The target was a 4Fe-4S Mo/W bis-MGD-type domain-containing protein from Coriobacteriaceae.

Target sequence: MADTQALQFHCTTCPSECLLDVVIEKDGDVTRVLSVHGNRCQRGAAFAEQETTCPMRILATTVPVTGGDQPLLPVRTKEAIPRALHMQAMELLRATQAVAPVRMGDVVVPDILDSGVDVVASLDIDCER

Starting minibinder: GESIDFDFDDQNGNYWLVVMERDDGSDEWTVTAEDPDGKIKTRTLTAEEAYDPAVAAYKAVDQ

The two are predicted to dock like this:
């Protein structure tokens, strides 16, 4: 059964920062915008559609480790980032290398793609003996 | 129960959608990774083995 939700948020596409009233319909994983009110420019309607259909997800991967007792370091974004950024983030991370020793929580890539979110190490890797 | 979903790139060109699931009161996670072609890998991990989503995904895919 489809679920209808009413949401409010401020549009950031112009200096007016219009308060938007947005009604969406969710049917399983599908979200569509039924109405947008409060926008003073045509970009406000587009902004509401992007924000309501832009899923946020943690991105995890591995990066190679130089001099470690294990060859690959699991890393992840510390918080969810927009899934739209994941492919670009993966391209950046594929070019990233860590150097042992590594401690869990170490920042591997700060503020990835200007997202405000760091990529952090998910486990310790000691130096190879 | 608990459920966590996230994305994992194994750096071999495989992009996995990972779901970690645990029944209430259970000490074990079921970690399921599915790629776009429908390949599925599943592994059961203890809470100590799966303390971080990236570690859980890596262990499930590396089997």
């Amino acid at each position: 059964m489809a679920d209808t939700q009413a949401l409010q948020f401020h549009c950031t596409t112009c200096p007016s920062e219009c308060l938007l009233d947005v009604v969406i319909e969710k049917d399983g994983d599908v979200t569509r915008v039924l109405s947008v009110h409060g926008n003073r420019c045509q970009r406000g309607a587009a902004f509401a559609e992007q924000e309501t259909t832009c899923p946020m997800r943690i991105l995890a991967t591995t990066v190679p480790v130089t001099g470690g007792d294990q060859p690959l370091l699991p890393v992840r974004t510390k918080e969810a980032i927009p899934r739209a950024l994941h492919m670009q983030a993966m391209e950046l991370l594929r070019a990233t290398q860590a150097v042992a020793p590594v401690r869990m929580g170490d920042v591997v890539v700060p503020d990835i793609l200007d997202s405000g979110v760091d990529v952090v190490a998910s486990l310790d890797i000691d130096c190879e003996r | 129960g608990e459920s966590i979903d996230f994305d994992f790139d194994d750096q071999n060109g495989n992009y996995w959608l990972v779901v970690m699931e645990r029944d209430d009161g259970s000490d074990e996670w079921t970690v399921t990774a599915e790629d776009p072609d429908g390949k599925i890998k599943t592994r059961t991990l203890t809470a100590e083995e799966a303390y971080d989503p990236a570690v859980a995904a890596y262990k499930a895919v590396d089997q």

Nothing was measured in a lab: a model predicted the structures, and each effect was judged from the computed interface.

Trial 1 took the starting design as the reference and put glycine in place of Asp52. This binder loop residue formed a salt bridge with the target's Arg76 and a hydrogen bond with its Ser122, resting against both. Predicted affinity fell sharply, and the model could not place the binder with confidence. Glycine has no side chain to offer either partner, and it may also have loosened the loop.

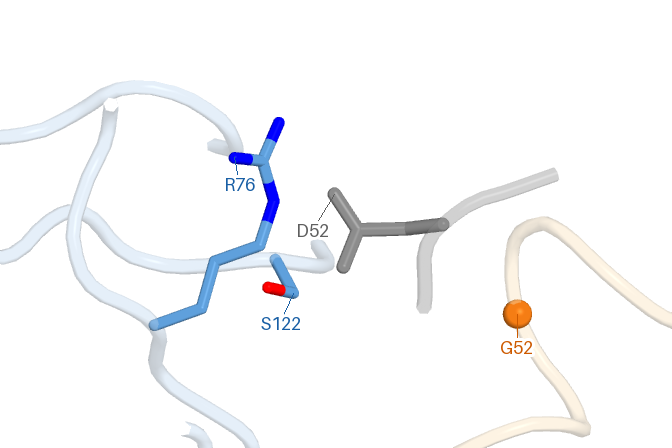
Glycine in place of Asp52, overlaid on the reference pose, with the old residue in gray, the new one in orange and the target's Arg76 and Ser122 in blue. Dashes in these pictures mark polar contacts in a single prediction; the description keeps to bonds found in a majority of the models.

Trial 2 tried leucine in place of Asp52, facing the target's Arg76 and Ser122 with a similarly branched but nonpolar side chain. The change was predicted to diminish binding greatly, and no reliable arrangement of the complex emerged. Shape alone apparently could not replace the aspartate's charge and hydrogen bonding.

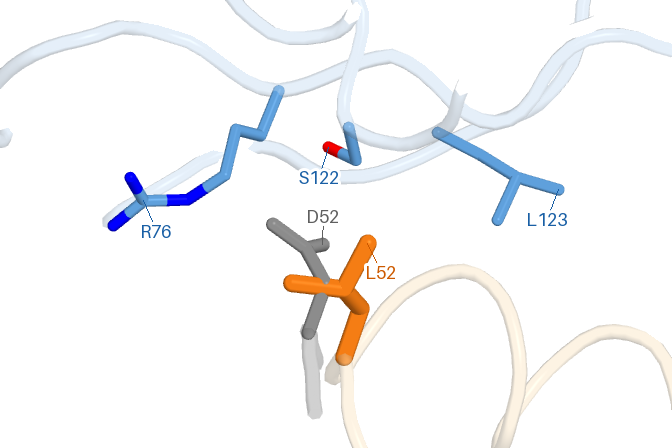
Leucine in place of Asp52, with the target's Arg76, Ser122 and Leu123.

In trial 3, the binder's helix received lysine in place of Ala54, whose methyl group had nestled against the target's Pro74 and Val75. Predicted affinity decreased steeply. The binder's position became uncertain, but a plausible reading is that a long, charged side chain did not fit where the helix lay close to a target strand.

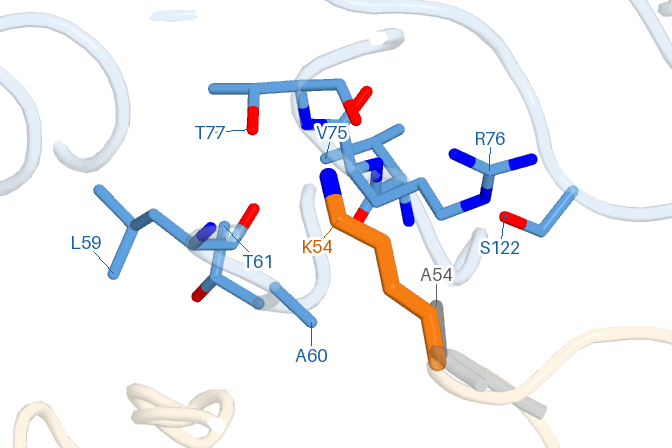
Lysine in place of Ala54, overlaid on the reference pose, with target residues including Thr61, Val75 and Arg76.

Trial 4 put glutamine in place of Asp52, the partner of the target's Arg76 and Ser122. Predicted affinity fell far below that of the reference, and there was no trustworthy complex to inspect. Glutamine can form hydrogen bonds, but it is neutral and longer than aspartate, so polarity by itself seemed insufficient.

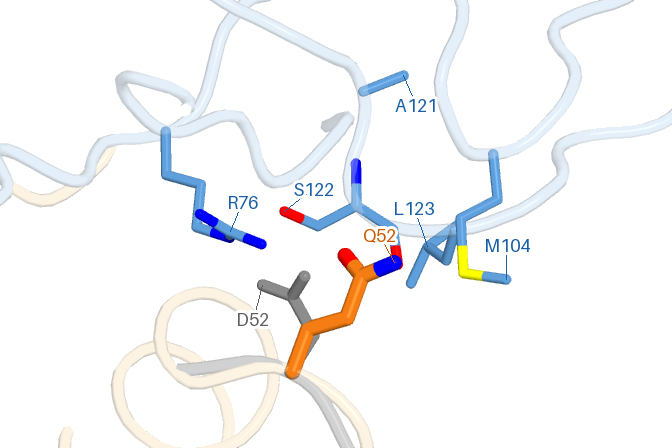
Glutamine in place of Asp52, overlaid on the reference pose, with target residues including Arg76, Met104 and Ser122.

Trial 5 introduced serine in place of Pro53, which began the binder's helix and leaned on the target's Arg76. This was predicted to diminish binding severely, and the model settled on no convincing placement. Proline restricts the backbone, so the more flexible serine may have unsettled both the start of the helix and the neighboring Asp52.

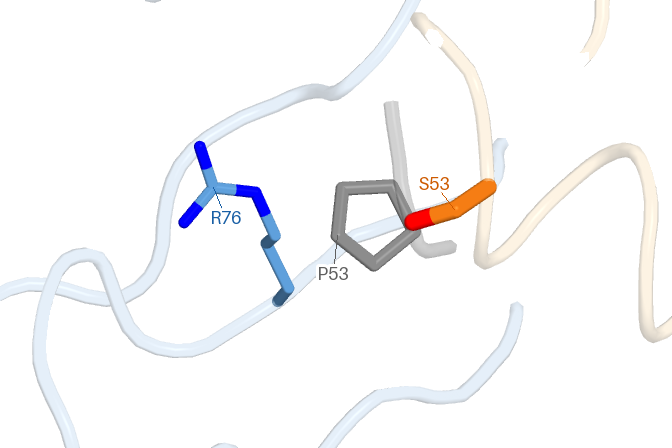
Serine in place of Pro53, overlaid on the reference pose, with the target's Arg76.

Farther along the binder's helix, trial 6 used methionine in place of Tyr58, whose ring lay against the target's Thr62 and Leu72. The result was a large decrease in predicted affinity. No dependable contacts could be read from the model, though a flexible chain may have been a poor substitute for a flat, rigid ring.

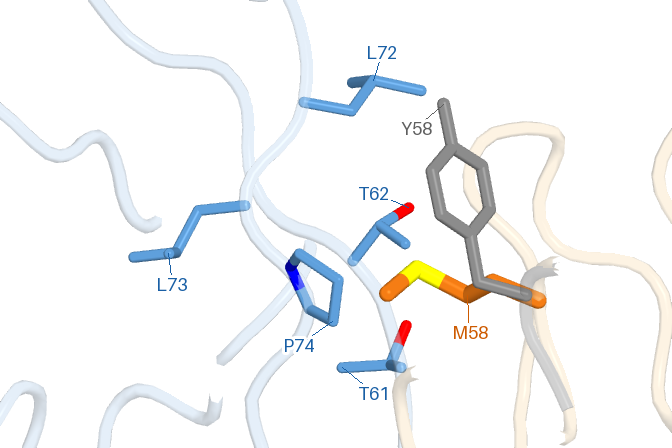
Methionine in place of Tyr58, overlaid on the reference pose, with target residues including Thr62, Leu72 and Pro74.

Trial 7 put methionine in place of Tyr15, on the binder's second strand, where the tyrosine only grazed the target's Arg83 and His86. Predicted affinity rose, and this variant became the reference. Met15 settled against the target's Leu59, which suggests that a pliable, nonpolar side chain could reach a hydrophobic spot the stiffer tyrosine had missed.

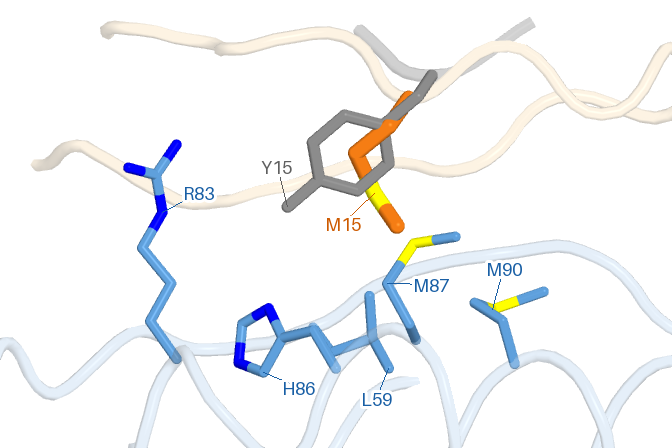
Methionine in place of Tyr15, with target residues including Leu59, Arg83 and His86.

With Met15 carried forward, trial 8 tested proline in place of Asp52, which was still bonded to the target's Arg76 and Ser122. Predicted affinity fell a long way, leaving the binder's placement in doubt. Proline could supply neither polar interaction, and its ring may also have forced the loop into an awkward shape.

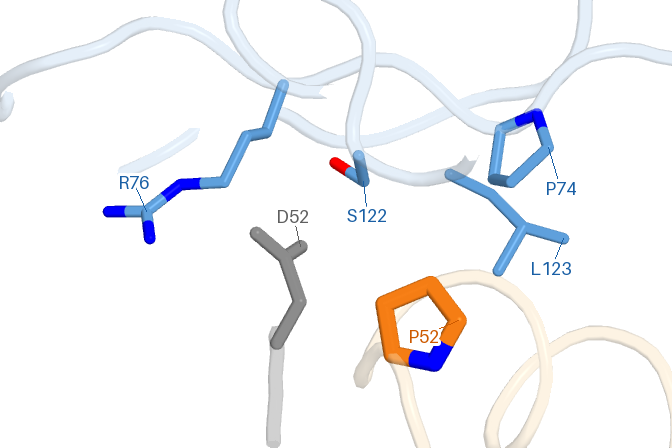
Proline in place of Asp52, with the target's Pro74, Arg76, Ser122 and Leu123.

Trial 9 offered the target's Arg76 and Ser122 a broad aromatic surface, with tryptophan in place of Asp52. The change was predicted to diminish binding drastically, and the modelled complex was too uncertain to interpret. Tryptophan can stack against arginine, but here that possibility apparently did not make up for losing a compact, negatively charged group.

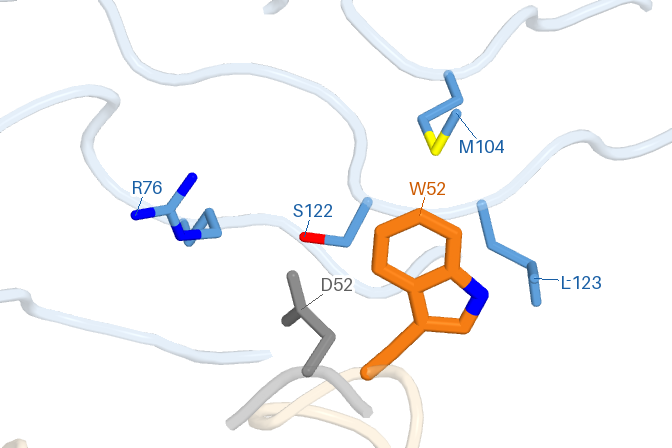
Tryptophan in place of Asp52, with the target's Arg76, Met104, Ser122 and Leu123.

Trial 10 placed glutamine at the start of the binder's helix, in place of Pro53 and its contact with the target's Arg76. Predicted affinity decreased markedly, with no credible docking of the binder. Since short serine and longer glutamine fared alike, the common cause may have been the loss of proline's hold on the backbone.

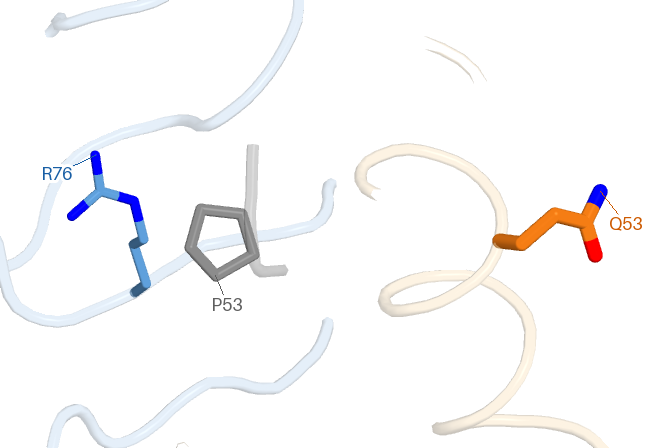
Glutamine in place of Pro53, overlaid on the reference pose, with the target's Arg76.

In trial 11, histidine stood in place of Tyr58, the helix residue lying against the target's Thr62 and Leu72. Predicted affinity was essentially unchanged, and the reference kept its tyrosine. Histidine touched the same residues, while the binder's Ala54 gained contact with the target's Val75. A flat ring may be what this site needed, although the methionine comparison was made on an earlier reference.

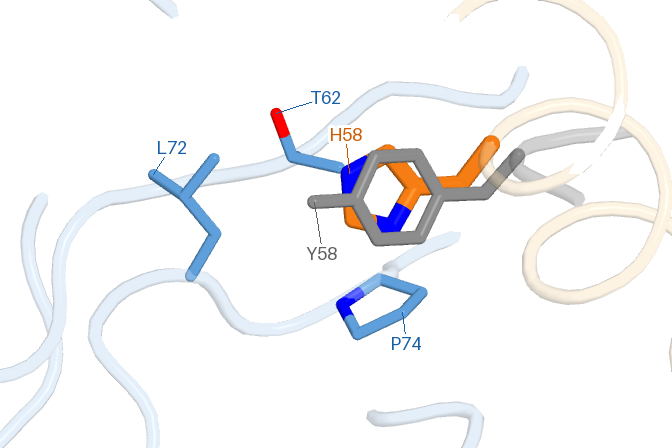
Histidine in place of Tyr58, with the target's Thr62, Leu72 and Pro74.

Trial 12 put aspartate in place of Gln11, a binder loop residue that hydrogen-bonded to the backbone and side chain of the target's Thr62 and touched its Leu72. Predicted affinity fell. Asp11 kept the side-chain bond but lost the backbone bond and the Leu72 contact, probably because it was shorter and lacked glutamine's hydrogen-donating amide. New contacts between the binder's Asp9 and the target's Thr61 evidently did not compensate.

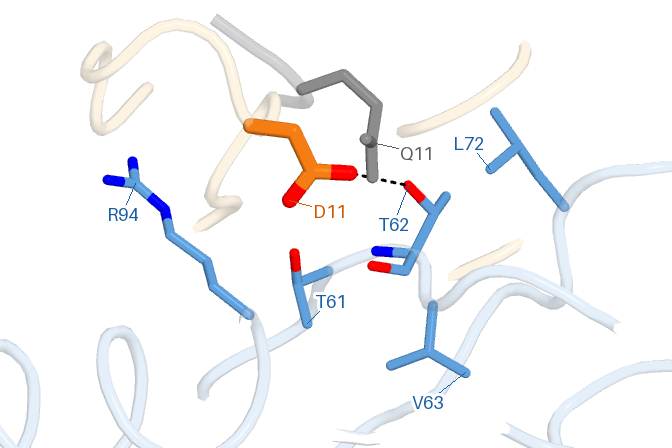
Aspartate in place of Gln11, with target residues including Thr61, Thr62 and Leu72.

Trial 13 used alanine in place of Asp52, trimming away the carboxylate that engaged the target's Arg76 and Ser122. Predicted affinity decreased sharply. Ala52 touched only the target's Pro74, and contacts shifted elsewhere: the binder's Tyr51 and Ala54 gained partners, while its Phe8, Gln11 and Met15 lost interactions with the target's Ala60, Thr62 and Leu59, respectively. The aspartate therefore seemed to help position the whole binder.

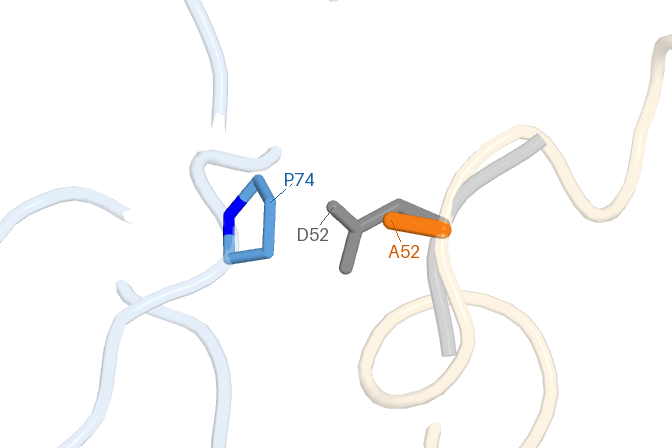
Alanine in place of Asp52, with the reference binder overlaid on the new pose beside the target's Pro74.

Trial 14 moved to the binder's first strand, with tryptophan in place of Asp5, which formed a salt bridge with the target's Arg57. This was predicted to diminish binding. The tryptophan merely brushed Arg57, and the binder's Gln11 lost a hydrogen bond to the target's Thr62 while gaining contact with its Arg94. Most likely, a useful charge pair had been traded for bulk that found little to rest on.

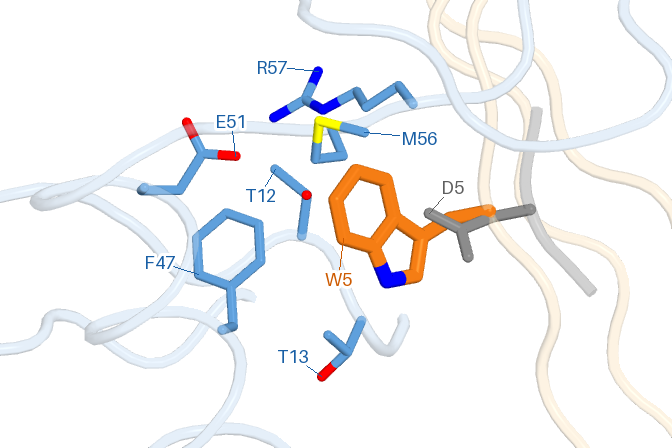
Tryptophan in place of Asp5, with target residues including Phe47, Met56 and Arg57.

Trial 15 tried methionine in place of Gln11, the residue that bonded to the target's Thr62 and met its Leu72. Predicted affinity held about level, so glutamine stayed. Met11 made only glancing contact with Thr62, and the contacts do not explain why that was tolerated. Glutamine's hydrogen bonds were apparently dispensable, so aspartate's earlier cost may have owed more to its charge or short reach than to a missing bond.

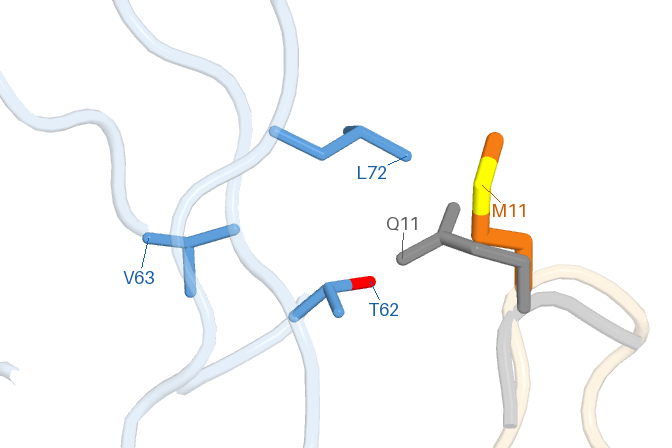
Methionine in place of Gln11, with the target's Thr62, Val63 and Leu72.

Trial 16 put proline in place of Tyr51, a binder loop residue that rested on the target's Met104. The change was predicted to boost binding, and it joined Met15 in the reference. Pro51 scarcely reached Met104, but the binder's Asp52 now lay against it. The binder's Pro53 lost contact with the target's Arg76, and Gln11 moved a hydrogen bond from the target's Thr62 to Thr61. Proline may have helped by stiffening the loop in a shape that suited Asp52.

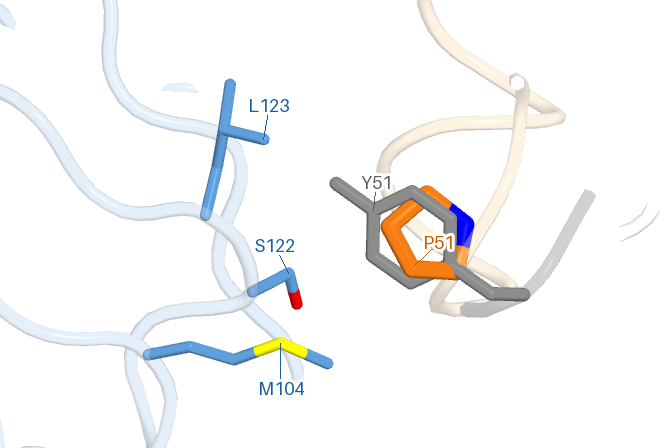
Proline in place of Tyr51, with the target's Met104, Ser122 and Leu123.

Trial 17 introduced glycine in place of Asp9 on the binder's first strand. The aspartate made backbone hydrogen bonds with the target's Ala60 and Thr61, touched its Met90 and formed a salt bridge with its Arg94. Predicted affinity increased, and Gly9 entered the reference. The backbone bonds survived, the side-chain contacts vanished, and the binder's Gln11 shifted its bond back to the target's Thr62. The contacts alone do not explain the gain, though holding a charge against nonpolar Met90 may have cost more than the salt bridge returned.

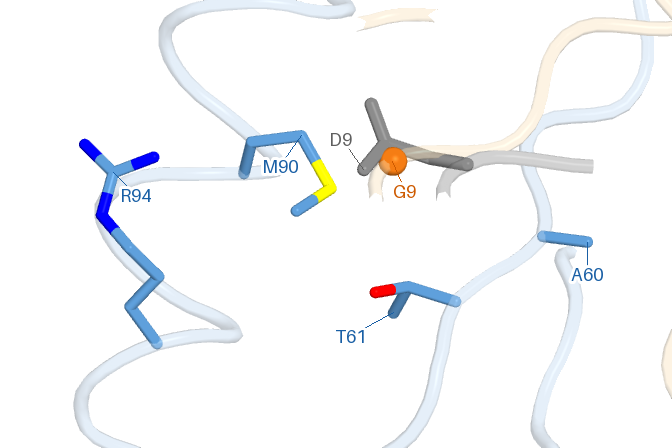
Glycine in place of Asp9, with the target's Ala60, Thr61, Met90 and Arg94.

Trial 18 tested histidine in place of Val55, a binder helix residue tucked against the target's Pro74, Ser122 and Leu123. Predicted affinity fell, and valine was retained. His55 kept Pro74 and Leu123 as partners but lost Ser122, while contact with the target's Met104 passed from the binder's Asp52 to Pro51. The larger, more polar ring probably fitted this mostly hydrophobic patch less snugly.

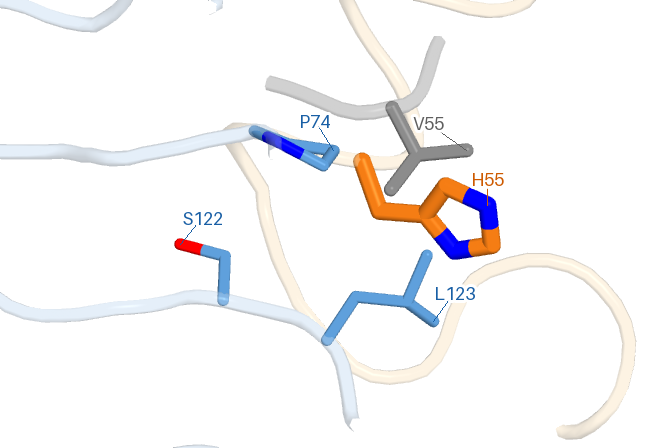
Histidine in place of Val55, with the target's Pro74, Ser122 and Leu123.

The best design of the series combined methionine in place of Tyr15, proline in place of Tyr51 and glycine in place of Asp9. Its predicted affinity was far above that of the start, and its interface was modelled with confidence.

Final minibinder: GESIDFDFGDQNGNMWLVVMERDDGSDEWTVTAEDPDGKIKTRTLTAEEAPDPAVAAYKAVDQ

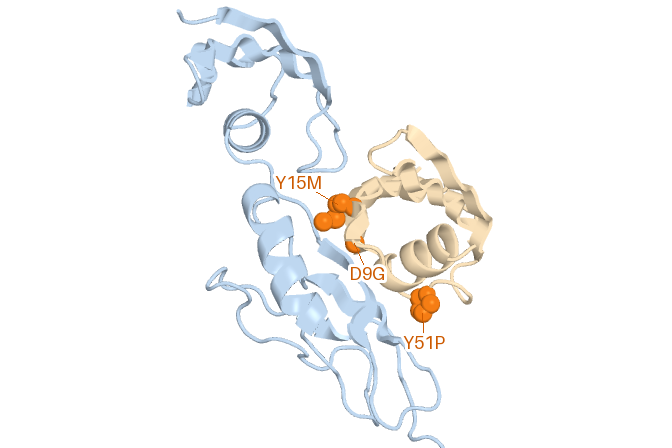
The whole final complex, with the target in pale blue, the binder in pale orange and the side chains that differ from the start as orange spheres.

Overall, the predictions favored a binder that held this target with both a strand and a helix. Along the strand, Asp7 and Gly9 paired with the target's backbone at Ile58 and Ala60, while the binder's Phe6 and Phe8 covered the same stretch. Acidic side chains at binder positions 5 and 7 met the target's Arg57 and Arg83, although positions 6 to 8 were never varied. Position 9 did better with glycine than aspartate, so a salt bridge was not automatically worth keeping. Nearby, position 11 accepted long, neutral glutamine or methionine, and position 15 favored a flexible, nonpolar methionine against the target's Leu59.

Around the helix, the clearest predicted preference was for aspartate at binder position 52, facing the target's Arg76 and Ser122, with a proline on each side. Small Ala54 and compact, nonpolar Val55 suited the surface around the target's Pro74, and position 58 favored a flat ring, either tyrosine or histidine. The predictions argued against replacing the binder's Asp52 or Pro53, and against lysine at 54, histidine at 55, methionine at 58, aspartate at 11 or tryptophan at 5.